The nanobody covered a surface on a Methanococcoides DUF4258 domain-containing protein that ran from a helical patch, across a short loop, to a strand and the loop following it. The structures and binding outcomes described here all came from computational prediction, with nothing measured.

Target: MNIKEFQELLSSIEIYDLIFTDHFKMRVEGRELKQFADIDQLHAILTTEVPKGIVNQEDNKFKIIYGINDKYDAILICAVRSESPVRISLITCIKQEANRRVK

Starting nanobody: QVQLQESGGGLVQAGGSLRLSCAASGRTDSINAMGWFRQAPGKEREFVAAINARGTYTKYVDSVKGRFTISRDNSKNTVYLEMNSLKPEDTAVYYCGASGGILYFASSLDGDYYWGQGTQVTVSS

Predicted complex (target, then binder):
Amino acid sequence: MNIKEFQELLSSIEIYDLIFTDHFKMRVEGRELKQFADIDQLHAILTTEVPKGIVNQEDNKFKIIYGINDKYDAILICAVRSESPVRISLITCIKQEANRRVK
Amino acid sequence: QVQLQESGGGLVQAGGSLRLSCAASGRTDSINAMGWFRQAPGKEREFVAAINARGTYTKYVDSVKGRFTISRDNSKNTVYLEMNSLKPEDTAVYYCGASGGILYFASSLDGDYYWGQGTQVTVSS
């Protein structure tokens, strides 16, 4: 799917559409990204916030760039595993300096 | 470069109302969360209210909940603060702030904000 289709999918996702593992949670807690370690907050971010950008890395794998402040971004990497039913795997989230943002 | 211009401040009697506006110009595509802060004489700047880019999520300091309403018109790049039931304790310079960050991160406000020059609100008893 393309970026526009992915954005539309995100606007209507439910918490049960997300594959949110203890492994993902532990990784993001260790990176000062605690908002992404709470499934309810992560869902709210995905459905309500405007990212700085979205990059399609390969078929159905997406990098979502959220601004933290002028110095840092949060980079959420996810994969669409299925569209019917919707299944989105949360792979990782990293804190990255804003001047290293990938297009 | 983001420029922020506040307006709507003034002198009002306790129990009165004011509406503050803040228009953004320049690199407005870099703006995400917007908000209002205030500073009374001899005090540190404190958070009042913030709103996310879509206008769907807001935060308020407890002392203004139920009295103040933040809103935003993205077609005008403008954020508003409707202030009702004003108290002498609300007397301060009110600053508009803008951040490139999403509201869920920006509520602690340690990041780089673009700030306006401020507008004086004075509430007489």

Numbering is sequential along each chain and follows no antibody scheme. At the start, CDR1 and CDR2 met the target around Thr47 to Val50, while CDR3 reached from the helices to Asp70. Every substitution was made in the nanobody, on the best version so far, here called the working design.

## Round 1

Tyr57→Met replaced a CDR2 residue that had no consistent contact with the target. Given this substitution, binding was expected to improve, and it was carried forward. Met57 rested against target Thr48, and the binder's Tyr104 gained contact with Gln41. A flexible chain probably settled against the threonine more easily than a rigid ring.

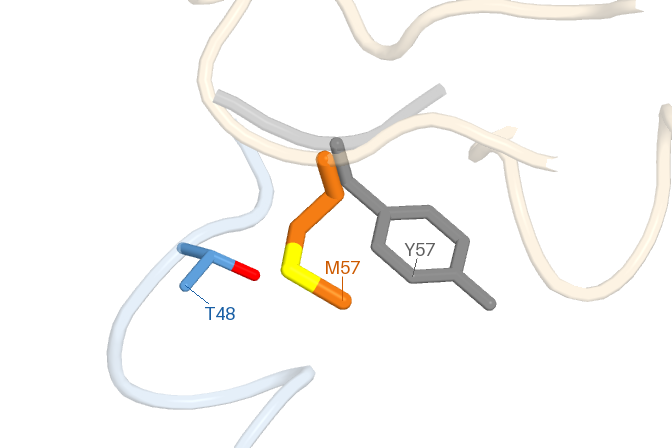
Tyr57→Met beside Thr48, with the old side chain gray, the new one orange and the target blue. These views use one predicted model apiece and draw its polar contacts as dashes; the text follows the consensus of the predictions, so the two can differ.

## Round 2

Arg54→Leu/Ile102→Tyr/Asp112→Thr altered both CDR2 and CDR3. Arg54 had hydrogen-bonded to the target's Thr47 backbone and touched Thr48 and Val50; Ile102 had packed against Ile45, Glu49 and Tyr66; Asp112 had lain against Asn69 and the like-charged Asp70. Together they shifted predicted binding very unfavorably and were dropped. No reliable complex emerged, and no single substitution could be blamed.

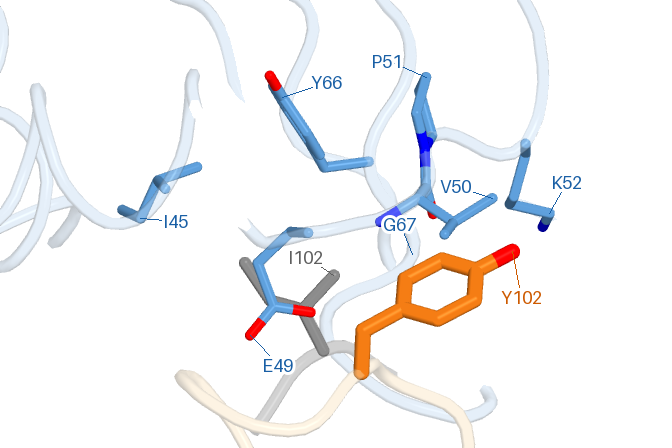
Ile102→Tyr near target Ile45, Glu49 and Tyr66.

## Round 3

Ile102→Lys alone changed the CDR3 residue that sat against target Ile45, Glu49 and Tyr66 and shared a backbone hydrogen bond with Gly67. The result was a far looser predicted binder, with no dependable placement, and Ile102 stayed. Despite the nearby glutamate, a charge probably suited this largely nonpolar spot poorly.

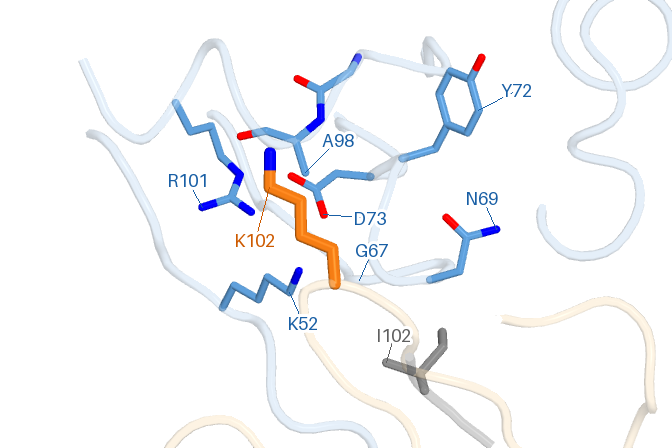
Ile102→Lys laid onto the earlier pose, near target Lys52, Gly67 and Asn69.

## Round 4

Ile102→Asn put a neutral amide against the same target residues. With it, binding was expected to diminish, so it was not kept. Asn102 hydrogen-bonded to Glu49 and the Val50 and Gly67 backbones, but no longer touched Ile45, and CDR2 lost packing against Thr48 and Val50. The new polar bonds apparently could not repay the lost hydrophobic contact.

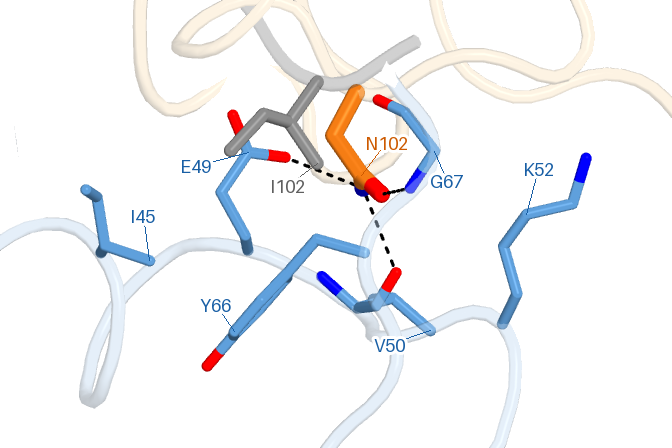
Ile102→Asn among target Ile45, Glu49, Val50, Tyr66 and Gly67.

## Round 5

Gly101→Ile added a side chain where CDR3 had only grazed target Gly67 and Ile68. Placed in the working design, it shifted predicted binding unfavorably and was discarded. Ile101 packed against both residues and other contacts formed, but the binder's Tyr104 lost Ile45, Phe105 lost Phe36 and Arg54 lost Thr48. The stiff, branched residue may have nudged its neighbors out of place.

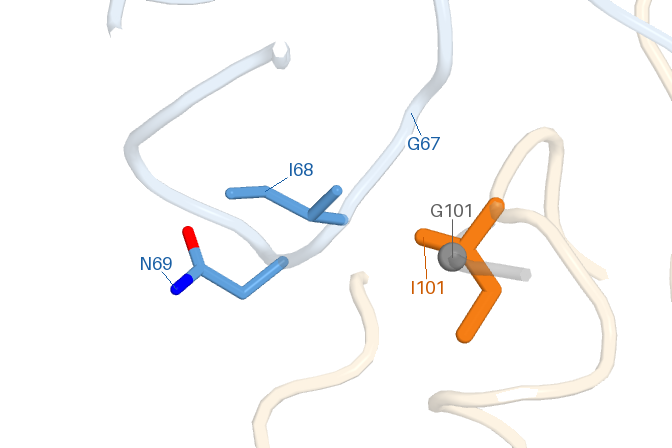
Gly101→Ile beside target Gly67, Ile68 and Asn69.

## Round 6

Arg54→Leu, this time alone, replaced the residue that bonded to the target's Thr47 backbone and lay over Thr48 and Val50. The variant was predicted to bind about as tightly as the working design, which kept Arg54. Leu54 retained only the Val50 contact, suggesting that arginine's charge and hydrogen bond were dispensable. Round 2's result therefore seemed to involve its CDR3 substitutions.

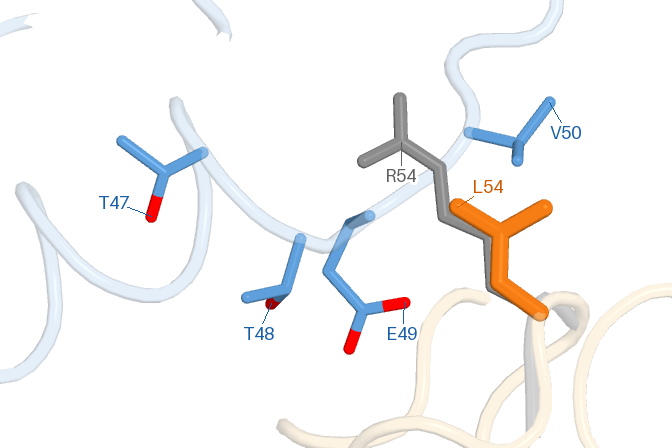
Arg54→Leu beside target Thr47, Thr48 and Val50.

## Round 7

Phe105→Met exchanged a CDR3 ring that nestled against target Gln35, Phe36 and Ile68. Given methionine here, expected binding fell sharply, and Phe105 remained. The complex could not be placed with confidence. Both residues are hydrophobic, so shape probably mattered, with an unbranched chain filling the site poorly.

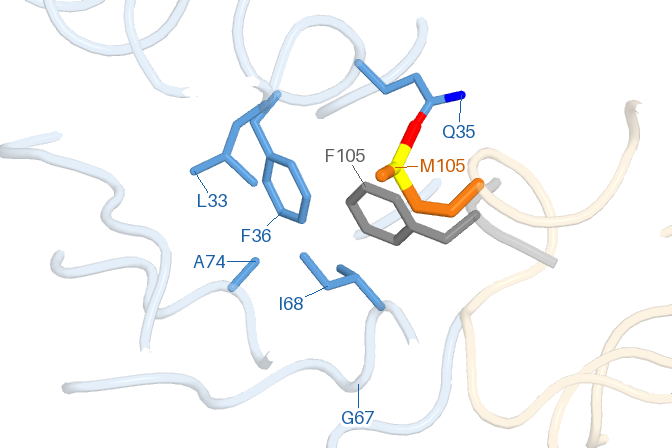
Phe105→Met near target Gln35, Phe36 and Ile68.

## Round 8

Ser99→Thr/Gly101→Ser/Leu103→Ile changed alternating CDR3 positions. Ser99 had brushed target Ile68, Gly101 had brushed Gly67 and Ile68, and Leu103's backbone had bonded to Glu49. The set moved predicted binding strongly in the wrong direction and was abandoned. No trustworthy pose remained; the loop's shape may have changed, but the cause was not isolated.

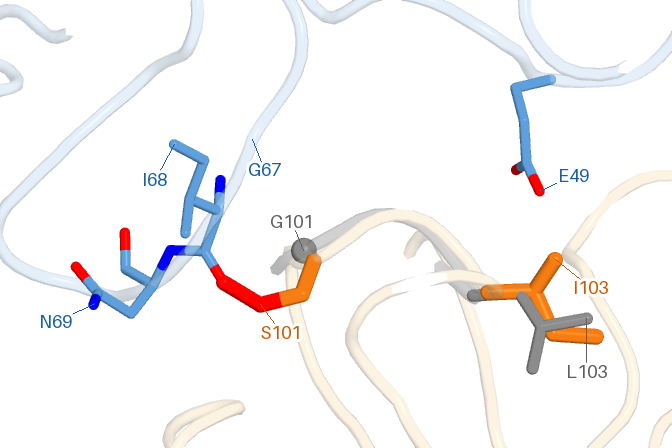
Gly101→Ser and Leu103→Ile near target Glu49, Gly67 and Ile68.

## Round 9

Met57→Phe put a ring where methionine had rested on target Thr48. This gave a looser predicted binder, and Met57 was retained. Phe57 hardly reached Thr48, while the binder's Arg54 lost Thr47 and Thr48 and Ala53 lost Val50, although Tyr114 gained a bond to Asp70. Like the original tyrosine, the ring seemed to fit this edge badly.

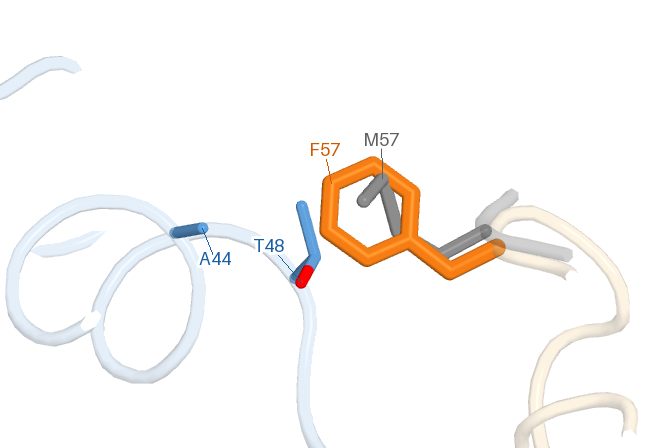
Met57→Phe near target Ala44 and Thr48.

## Round 10

Gly101→Arg/Leu103→Ile/Tyr114→Ala replaced the glycine skimming target Gly67 and Ile68, the leucine whose backbone bonded to Glu49, and a tyrosine with no regular contact. Binding was expected to be essentially unaltered, and the working design stood. Arg101 packed against Gly67 and Ile68, and Ile103 against Glu49, but the binder's Phe105 lost Phe36. Gains and losses may have canceled; position 101 could evidently hold a long side chain in this combination.

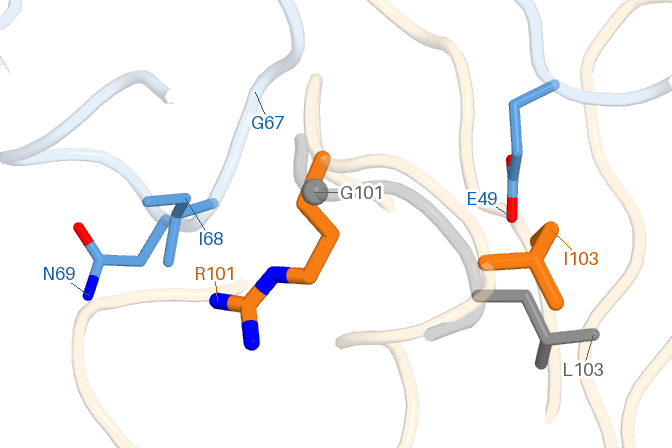
Gly101→Arg and Leu103→Ile beside target Glu49, Gly67 and Ile68.

## Round 11

Ile102→Ser shrank the side chain lying against target Ile45, Glu49 and Tyr66. In the working design, it shifted predicted binding steeply downward and was rejected. No convincing complex formed. Serine probably offered neither isoleucine's nonpolar bulk nor the reach that let asparagine make compensating hydrogen bonds.

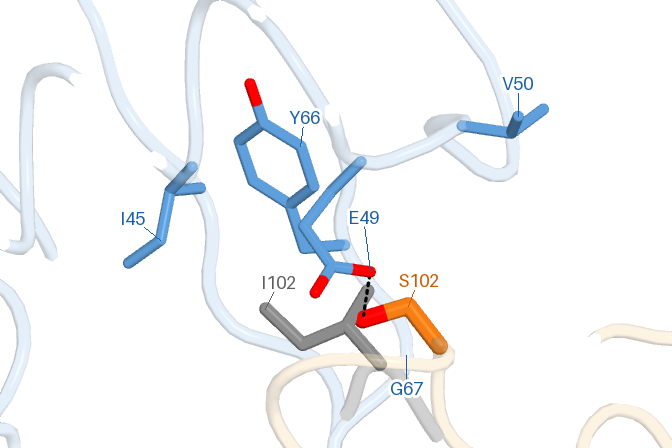
Ile102→Ser near target Ile45, Glu49 and Tyr66.

## Round 12

Arg54→Phe placed a ring at the CDR2 position touching target Thr47, Thr48 and Val50. The resulting binder was predicted to be much looser, without a reliable pose, so Arg54 stayed. Since leucine had been tolerated, the ring's rigid bulk was a likelier cause than the missing charge.

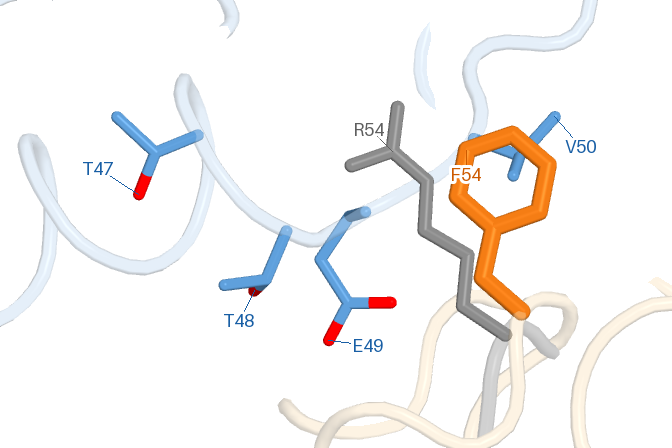
Arg54→Phe near target Thr47, Thr48 and Val50.

## Round 13

Asn32→Ile/Leu103→Lys/Tyr104→Ser involved CDR1 and CDR3. Asn32 had bonded to the target's Val50 backbone, Leu103's backbone to Glu49, and Tyr104 had covered Gln41, Ala44, Ile45 and Glu49. Given these substitutions, expected binding dropped greatly, and none was kept. The pose became uncertain. Losing tyrosine's packing or asparagine's hydrogen bond was a plausible cause, but the effects could not be separated.

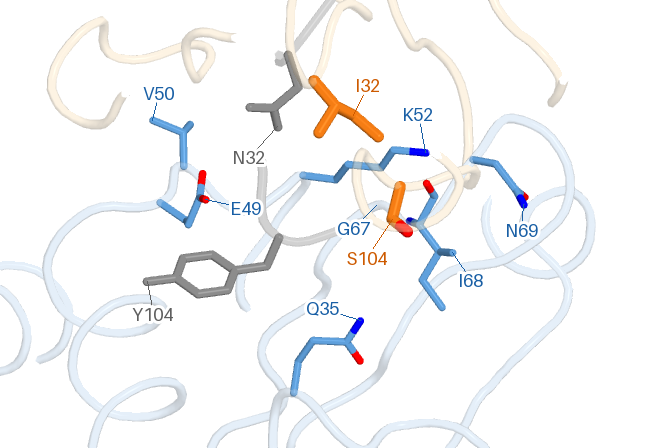
Tyr104→Ser and Asn32→Ile laid onto the earlier pose, near target Gln35, Glu49 and Val50.

## Round 14

Asn52→Lys lengthened a CDR2 residue in marginal contact with target Thr48 and Glu49. It shifted predicted binding very unfavorably, leaving no credible complex, and was dropped. Such light contacts did not explain the size of the loss, though lysine may have crowded the interface or disturbed CDR2.

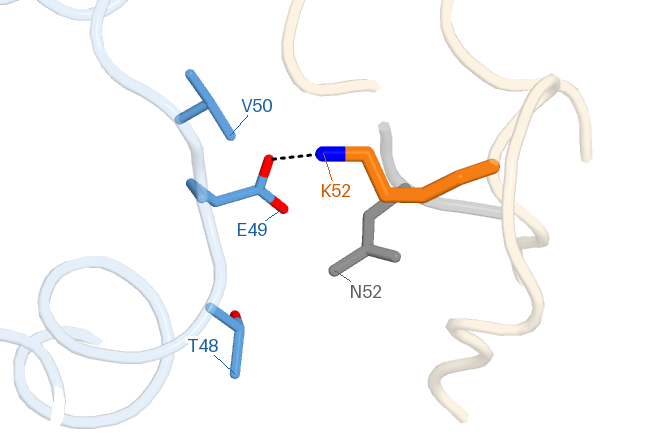
Asn52→Lys near target Thr48, Glu49 and Val50.

## Round 15

Phe105→Val put a small branched residue in place of the ring touching target Gln35, Phe36 and Ile68. This made a far weaker predicted binder, and it was set aside. With no dependable pose to inspect, the simplest inference was that valine was too short to reach this patch.

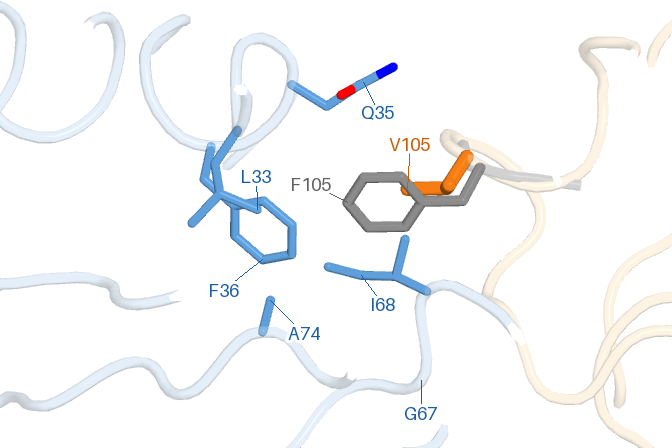
Phe105→Val near target Gln35, Phe36 and Ile68.

## Round 16

Thr56→Asn/Gly100→Ser/Phe105→Leu replaced a threonine grazing target Thr48, a glycine grazing Lys52 and Gly67, and the ring against Gln35, Phe36 and Ile68. With these in place, binding was expected to improve, and the variant became the working design.

Ser100 hydrogen-bonded to the target's Asn69 backbone and to Asp70, which the binder's Tyr114 now also engaged. Leu105 preserved phenylalanine's contacts, perhaps because it branches at the same carbon, unlike methionine or valine. Asn56 remained peripheral, and Met57 slipped off Thr48. The new hydrogen bonds plausibly helped, but no substitution could be credited alone.

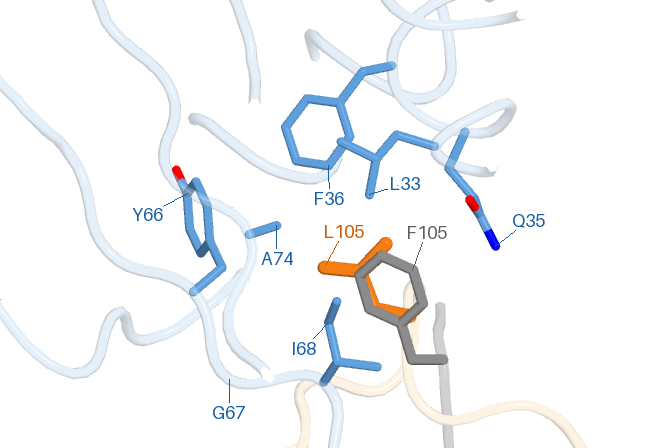
Phe105→Leu among target Gln35, Phe36 and Ile68.

## Round 17

Tyr104→Met changed the residue packed against target Gln41, Ala44, Ile45 and Glu49. In the working design, it shifted predicted binding favorably and was carried forward. Met104 gave up packing on Glu49 but kept the rest, along with backbone bonds to Gln35 and Glu49. The binder's Met57 regained Thr48, and Asp112 met Asn69. A slimmer hydrophobic chain probably let the loops seat better.

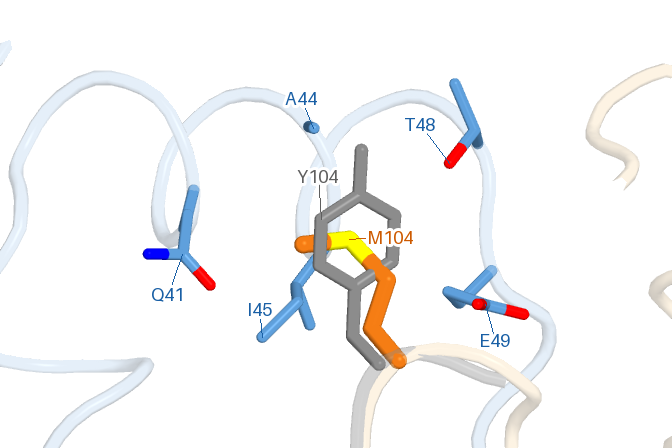
Tyr104→Met against target Gln41, Ala44 and Ile45.

## Round 18

Leu103→Gly removed the side chain from a residue that bonded to target Glu49 through its backbone. The variant was a far looser predicted binder, with no settled pose, and Leu103 stayed. Glycine could make the same bond, so added flexibility or lost packing within CDR3 was the likelier explanation.

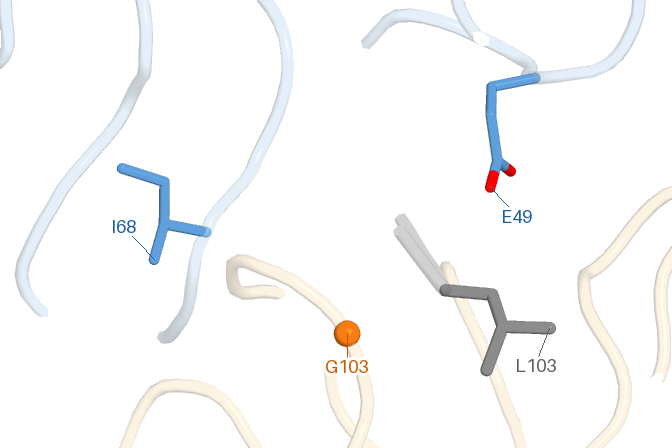
Leu103→Gly laid onto the earlier pose, near target Glu49 and Ile68.

## The final design

The best design came from round 17 and carried Thr56→Asn/Tyr57→Met/Gly100→Ser/Tyr104→Met/Phe105→Leu. It was predicted to bind far better than the starting nanobody, with a confidently modelled interface.

Final sequence: QVQLQESGGGLVQAGGSLRLSCAASGRTDSINAMGWFRQAPGKEREFVAAINARGNMTKYVDSVKGRFTISRDNSKNTVYLEMNSLKPEDTAVYYCGASSGILMLASSLDGDYYWGQGTQVTVSS

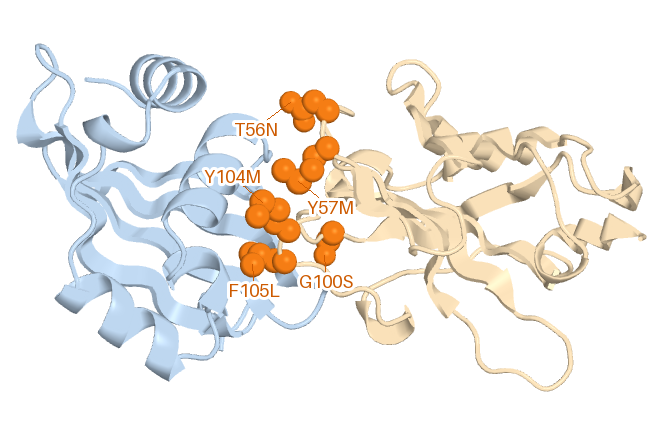
The whole final complex, with the target pale blue, the binder pale orange and the changed side chains as orange spheres.

The predictions favored a hydrophobic CDR3 core with specific shapes: isoleucine at binder position 102 against target Ile45 and Tyr66, methionine at 104 along the helix, and leucine or phenylalanine at 105 against Phe36 and Ile68. Backbone hydrogen bonds to target Gln35, Glu49 and Gly67 accompanied that core. At the rim, the favored design had hydroxyl groups at binder positions 100 and 114 facing Asp70, Asn32 bonding to the Val50 backbone, and a flexible Met57 on Thr48. Position 54 accepted arginine or leucine over Val50.

The predictions disfavored polar or charged residues at 102, methionine or valine at 105, glycine at 103, isoleucine at 101, lysine at 52, and aromatic rings at 54 or 57. Extra contacts were of little use when they came at the expense of the core's packing.